Biochemist: What surface of the target does this binder cover?

Structural biologist: Mostly a long helical stretch of a DUF3782 domain-containing protein from Gammaproteobacteria, plus nearby loop and strand residues. The 72-residue minibinder lays two helices against it. All structures and outcomes here are computed, with no experimental backing.

Biochemist: The target sequence is: MTDDELKALVAGLAASQDRTDEQMKRTTQNLNRIGAKLGRLGELYGNIGKNQGDVAEEFFFNSLANDTHLGDIHFDDIEKNNHKRRGKTEEEYDIIMTNGNAIGIVEVKYKAHENDLDKLDRKMRNFKQLFPIYQNYKQYGAIASFHINDDAKKEALRRGYFVLQRRGKLVHTESSDHLTVL

The starting binder is: HNPGDDEGLSPEEKAERKRLKKELWALARQANAEVGVVDKYIAQGDHFMAEEAIRELAYIRSESMKVLAKLQ

Here is the predicted structure of the unmutated complex.
Amino acid sequence: MTDDELKALVAGLAASQDRTDEQMKRTTQNLNRIGAKLGRLGELYGNIGKNQGDVAEEFFFNSLANDTHLGDIHFDDIEKNNHKRRGKTEEEYDIIMTNGNAIGIVEVKYKAHENDLDKLDRKMRNFKQLFPIYQNYKQYGAIASFHINDDAKKEALRRGYFVLQRRGKLVHTESSDHLTVL
Amino acid sequence: HNPGDDEGLSPEEKAERKRLKKELWALARQANAEVGVVDKYIAQGDHFMAEEAIRELAYIRSESMKVLAKLQ
């Protein structure tokens, strides 16, 4: 079996949910090949210079800067790494997008977990306390990540947030019919 | 432990194995796609993007190995 034939077989295995143990063995062999490839690449590239959080933040900021929107909501302005303190309340916002009547708050993670949604909840609640000039704006929340498991994604959608994921060099956006608007 | 043996598994255990296999197949598709991204950036000499793609491939493989371990 050629390498191209093996790749096609692995793709076919991914389309089937109830395949044989032989297909499990071939998947394991492919993962081991990828591990060997990573080992050789690690020797050539040494230490990877950027941390995962910075990589994710850079990706989502650049992507949203090119077309600043959440679903059908379009924004005029985008900023990153906004650190704000007012009295005893302090937050850092990864991405804030604004227009004349709406705010989009995007929390960015390399890998999103359900606990990260609690952080987004807090940041959403604190935003208008920190930025009272936006008191009358419609406020939307989003979680953006390279990786999010199904349980965390379902919970984000249930809380009425947008879910942004990397798909290649593009951003894929999901939302429910019941967005949370503060 | 009897890898690949469904005999004696409860309906819940069989459902969990099916779910894990589905997850593994999805990760395998993502890994194959990311190998292509890595090779592209290396061929272009874009070492910044190559390092990012290599990190992503390592992550996808690590998640695949965790799912595979649960199936054993």

We compare each candidate with the baseline, the best design so far. Is binding gained or reduced by mutating binder Lys21 to Arg?

Structural biologist: Gained, in the prediction, so this becomes the baseline. On the binder's first helix, lysine only grazes target Met24, whereas arginine rests against both Thr20 and Met24, which may explain its advantage over lysine.

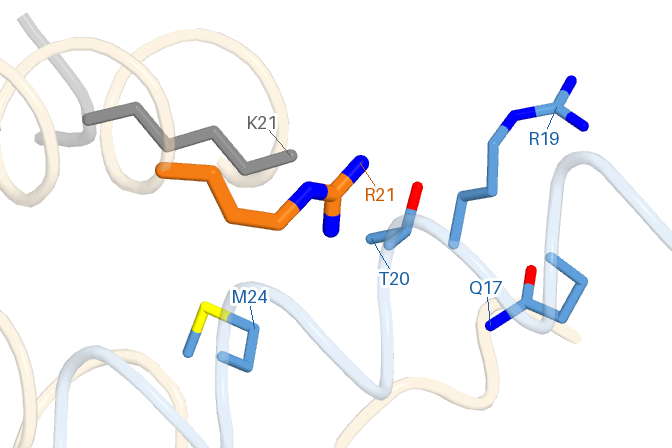
Lys21 to Arg near target Thr20 and Met24, with the old side chain gray, the new one orange and target residues blue. In every panel, a dashed line is a polar contact in that particular model; some don't hold up in repeat predictions, and the text doesn't count them.

Biochemist: Does Glu52 to Val leave binding better or worse?

Structural biologist: Better, as modelled, and it is kept. This second-helix position trades a salt bridge with target Arg166 for packing against Val55, Phe146 and Arg166, suggesting that the patch suits a nonpolar side chain. Binder Tyr41 and Phe48 also gain contacts with target Lys169 and Glu58, respectively.

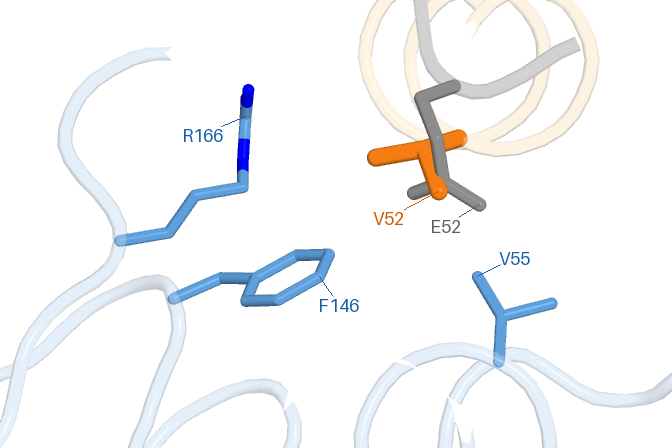
Glu52 to Val beside target Val55, Phe146 and Arg166.

Biochemist: How does the Tyr59 to Asp candidate fare?

Structural biologist: It is predicted to fare worse, so tyrosine stays. Its ring, on the second helix, lies against target Tyr110, Lys111 and His147. Aspartate offers just a salt bridge to Lys111, apparently too little to replace that broad contact.

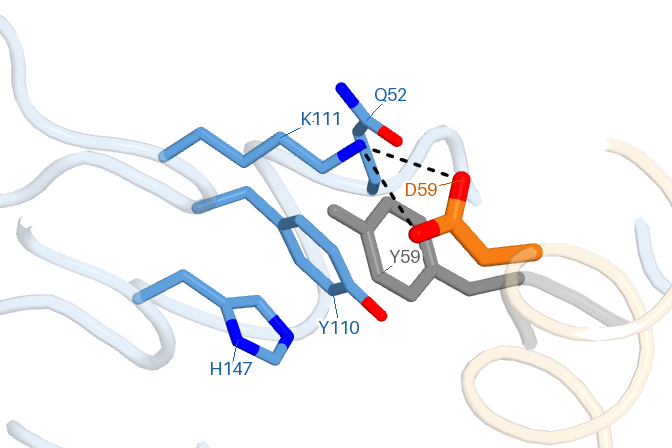
Tyr59 to Asp beside target Tyr110, Lys111 and His147.

Biochemist: Does Gly4 to Asp reduce affinity?

Structural biologist: No, predicted affinity is about the same, and the baseline stands. This binder loop position loses its backbone hydrogen bond to target Gln17, while binder Leu71 picks up target Met24. That bond seems dispensable.

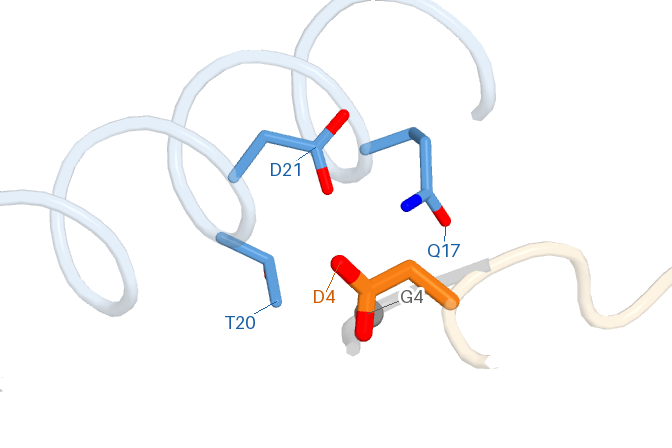
Gly4 to Asp near target Gln17, Thr20 and Asp21.

Biochemist: Is the effect of Arg21 to Thr positive, negative or null?

Structural biologist: Essentially null in the model, so arginine remains. Threonine only brushes target Thr20 and Met24, but binder Leu68 and Leu71 now reach Met24, possibly compensating. Close packing from position 21 therefore looks optional.

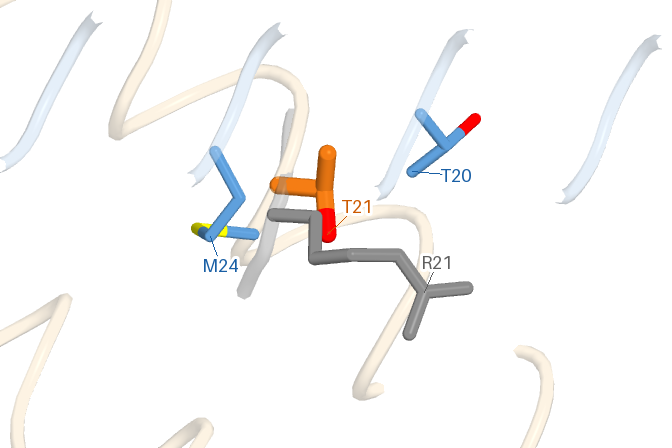
Arg21 to Thr beside target Thr20 and Met24.

Biochemist: Would you classify Asn2 to Lys as enhancing, neutral or detrimental?

Structural biologist: Neutral, by prediction, and it is not kept. The loop asparagine hardly reaches target Asp21, and lysine finds no stable partner, so the added positive charge yields no lasting salt bridge.

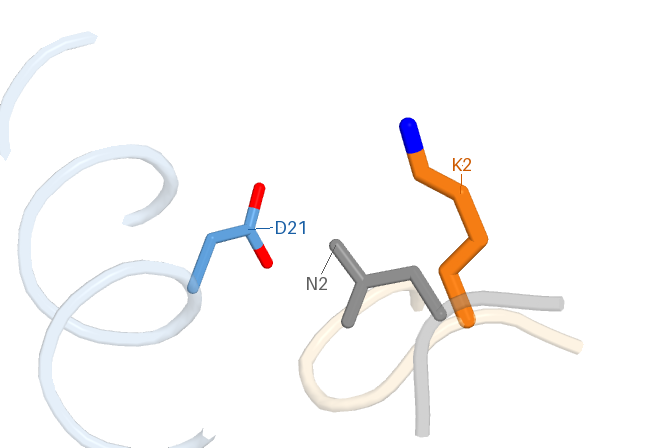
Asn2 to Lys near target Asp21.

Biochemist: Is binding gained or reduced with Ser64 to Ile?

Structural biologist: Predicted binding is reduced, so serine stays. Both side chains touch target Leu31 from the second helix, but with isoleucine, binder Arg21 loses target Thr20 and Met24, and binder Gly4 loses target Gln17. The bulkier, branched residue may disturb how the binder sits.

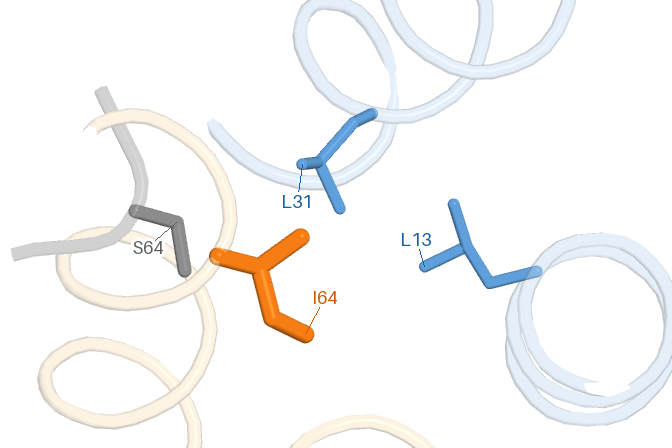
Ser64 to Ile near target Leu13 and Leu31.

Biochemist: Do Ala50 to Val and Glu56 to Trp together leave binding better or worse?

Structural biologist: Far worse, as computed, and neither is kept. On the second helix, position 50 touches target Tyr45 either way. Binder Glu56 hydrogen-bonds to target Tyr110 and His147, whereas tryptophan simply leans on Phe146 and His147. Losing those bonds is a plausible cause, but this pair cannot separate the two mutations.

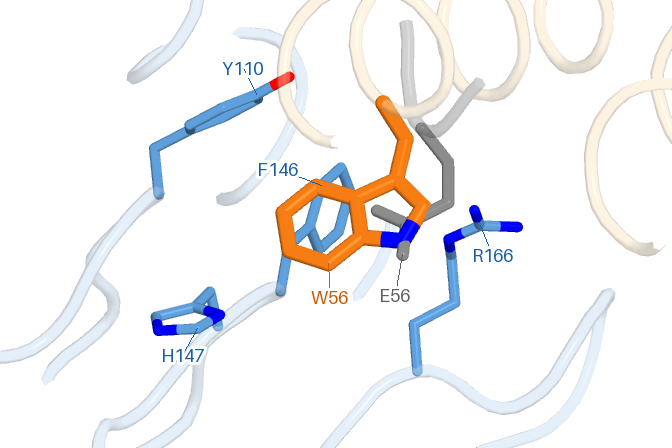
Glu56 to Trp among target Tyr110, Phe146, His147 and Arg166.

Biochemist: How does Phe48 to Gly fare against the baseline?

Structural biologist: Far worse in the prediction, so phenylalanine stays. Early in the second helix, its ring covers target Glu58 and Phe59, while glycine holds no steady contact. Lost packing probably matters, and glycine's flexibility may also weaken the helix.

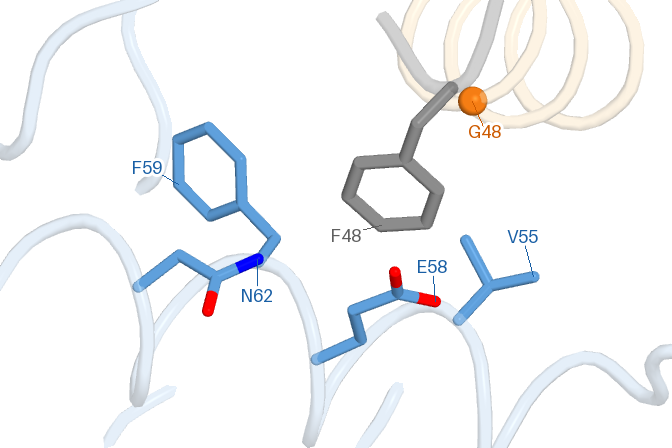
Phe48 to Gly near target Val55, Glu58, Phe59 and Asn62.

Biochemist: Does Glu56 to Ala reduce affinity?

Structural biologist: Yes, predicted affinity falls, and the baseline holds. Alanine scarcely reaches target Tyr110, His147 and Arg166, and glutamate's hydrogen bonds disappear. With no bulk added, the missing polar contacts are the likely cost.

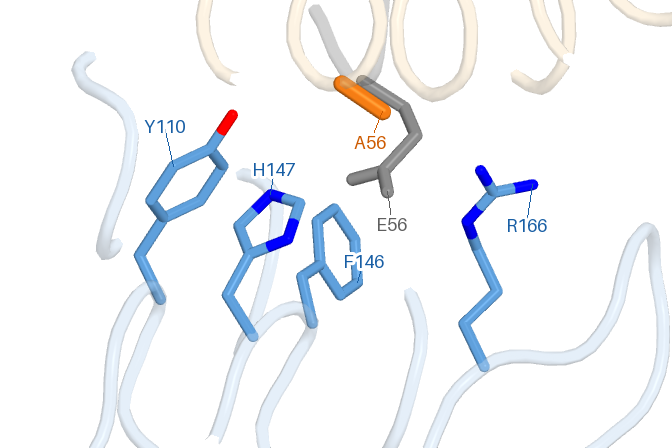
Glu56 to Ala near target Tyr110, His147 and Arg166.

Biochemist: Is the effect of Glu56 to His positive, negative or null?

Structural biologist: Negative, as modelled, so glutamate remains. Histidine hydrogen-bonds to target His147 and Arg166 but gives up Tyr110. Polarity alone seems insufficient; glutamate's charge or geometry may matter too.

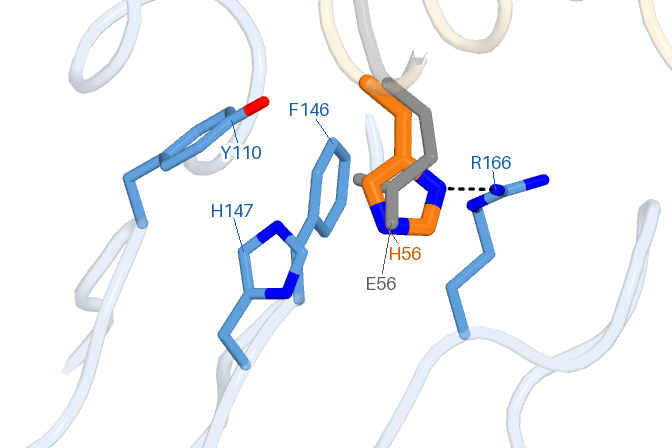
Glu56 to His near target Tyr110, His147 and Arg166.

Biochemist: Is Glu51 to Lys enhancing, neutral or detrimental?

Structural biologist: Enhancing, by prediction, and it joins the baseline. Glutamate, on the second helix, only skims target Asn47 and Lys50. Lysine settles against target Tyr45 and Ile48, probably using the hydrocarbon part of its long side chain to cover them.

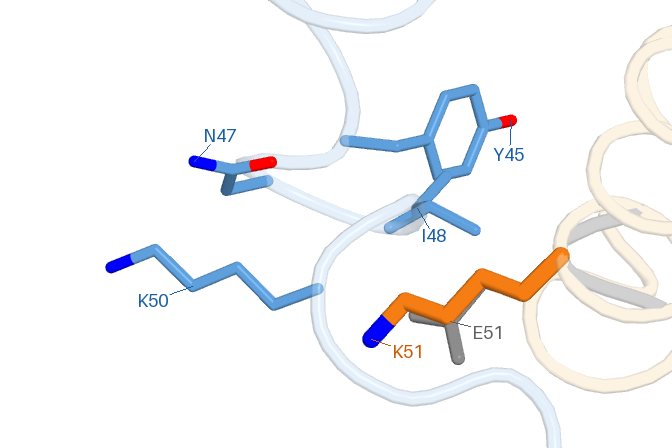
Glu51 to Lys among target Tyr45, Asn47, Ile48 and Lys50.

Biochemist: Is binding gained or reduced with Leu57 to Lys plus Met65 to Leu?

Structural biologist: Reduced in the model, so both second-helix mutations are dropped. Binder Leu57 sits against target Ile34 and Leu38; lysine loses Ile34 and hydrogen-bonds to the backbone of target Met1. Leucine at 65 keeps target Leu31 and adds Thr28, and the binder's pose shifts. A charge on that hydrophobic face may be responsible, though neither mutation is isolated.

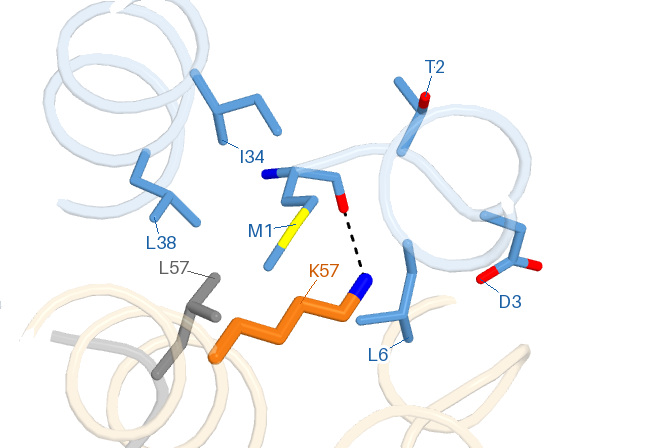
Leu57 to Lys near target Met1, Ile34 and Leu38.

Biochemist: Tell me whether Glu56 to Phe leaves binding better or worse.

Structural biologist: Far worse, as predicted, and it is discarded. The ring contacts target Phe146 and Arg166 but cannot supply glutamate's side-chain hydrogen bonds to Tyr110 and His147. Every replacement here loses the Tyr110 bonds, which suggests they matter.

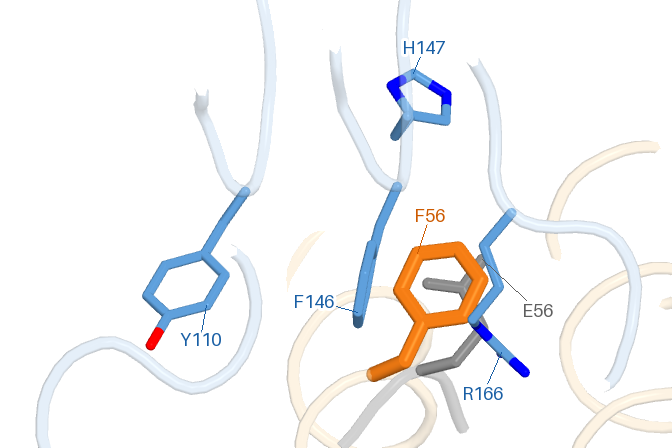
Glu56 to Phe among target Tyr110, Phe146, His147 and Arg166.

Biochemist: How does the candidate with Glu34 to Gln and Tyr59 to Glu fare?

Structural biologist: Far worse, as computed, so neither carries forward. Position 34, on the first helix, loses only a marginal contact with target Arg166. Glutamate at 59 still touches target Tyr110 and forms a salt bridge with Lys111, but both it and binder Glu56 lose their packing against target His147. That resembles the aspartate result, although a contribution from position 34 remains possible.

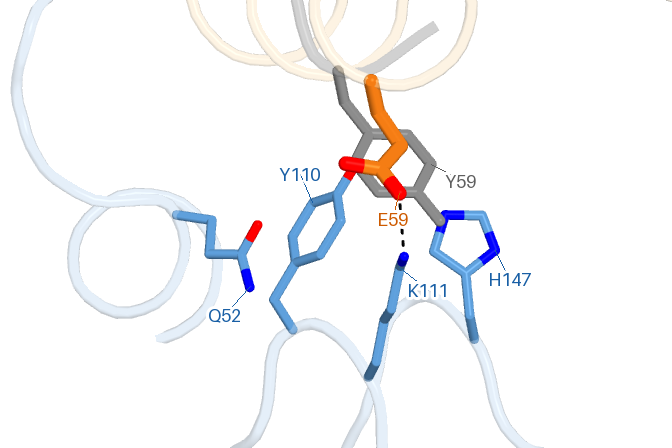
Tyr59 to Glu beside target Tyr110, Lys111 and His147.

Biochemist: Does Ser64 to Ala reduce affinity?

Structural biologist: No, expected affinity stays about level, and the baseline is unchanged. Alanine touches target Leu31 as serine does. Given the isoleucine result, small size seems more important than the hydroxyl.

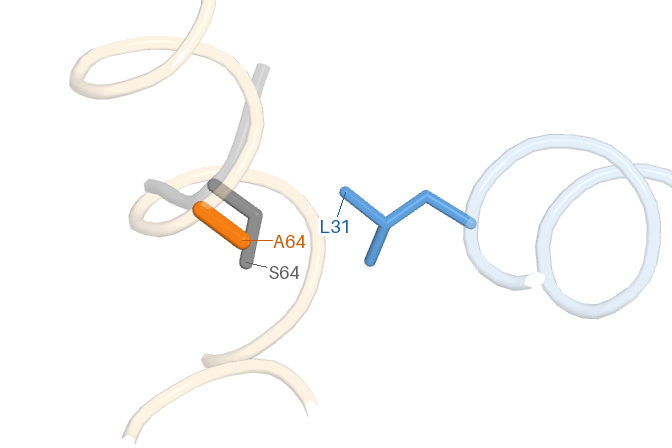
Ser64 to Ala beside target Leu31.

Biochemist: Is the combined effect of Arg55 to Ala and Ser64 to Ala positive, negative or null?

Structural biologist: Positive in the prediction, and both enter the baseline. Position 64 still touches target Leu31, and that mutation alone is neutral, which points to position 55 on the same helix. Arginine there contacts target Ile48, Gln52, Val55 and Tyr110, hydrogen-bonding to Gln52. Alanine retains Val55 and Tyr110, while its backbone hydrogen-bonds to Gln52 and Tyr110. Removing the long side chain may let those target residues approach the helix.

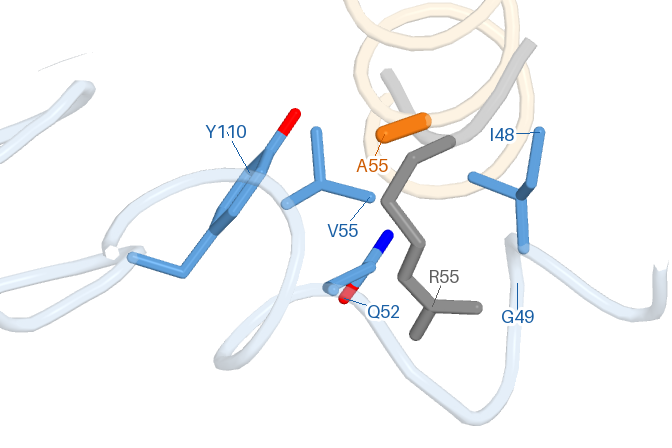
Arg55 to Ala among target Ile48, Gln52, Val55 and Tyr110.

Biochemist: Would you call Tyr59 to Phe enhancing, neutral or detrimental?

Structural biologist: Neutral, as modelled, so tyrosine is retained. Phenylalanine preserves the packing against target Tyr110, Lys111 and His147. The hydrogen bond to Lys111 goes, while binder Glu63 gains a salt bridge to that lysine. The ring appears to be the important part.

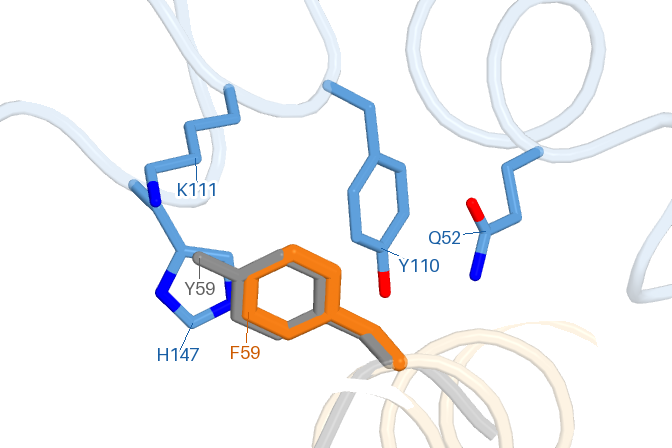
Tyr59 to Phe beside target Tyr110, Lys111 and His147.

Biochemist: Which candidate is best overall?

Structural biologist: The one combining Lys21 to Arg, Glu51 to Lys, Glu52 to Val, Arg55 to Ala and Ser64 to Ala. It ranks far above the start, with a confidently predicted interface.

Its sequence is: HNPGDDEGLSPEEKAERKRLRKELWALARQANAEVGVVDKYIAQGDHFMAKVAIAELAYIRSEAMKVLAKLQ

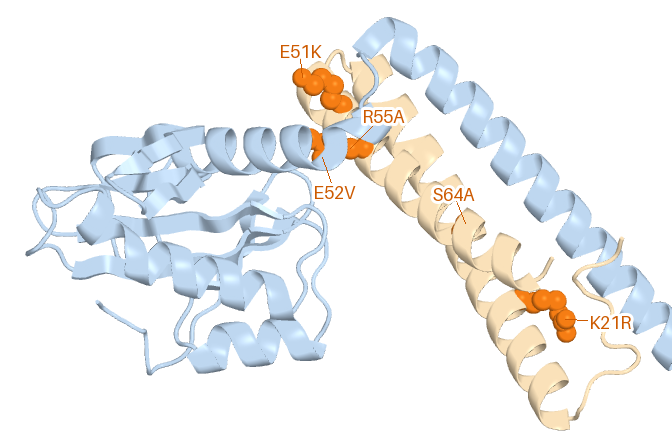
The whole final complex, with the target pale blue, the binder pale orange and side chains that differ from the start as orange spheres.

Biochemist: What does this target want from a binder?

Structural biologist: The predictions favor hydrophobic cover along the target's helical stretch: binder Leu24 and Trp25 against target Met24 and Thr27, and binder Ile54 and Leu57 along the face from target Ile34 to Ile48. On the binder's second helix, they favor phenylalanine at 48, lysine over glutamate at 51, nonpolar valine at 52, small residues at 55 and 64, and an aromatic ring at 59. They also favor glutamate at 56, hydrogen-bonded to target Tyr110 and His147. They argue against replacing that glutamate, removing the ring at 48, putting an acid at 59 or branched bulk at 64 and, less certainly, placing a charge at 57.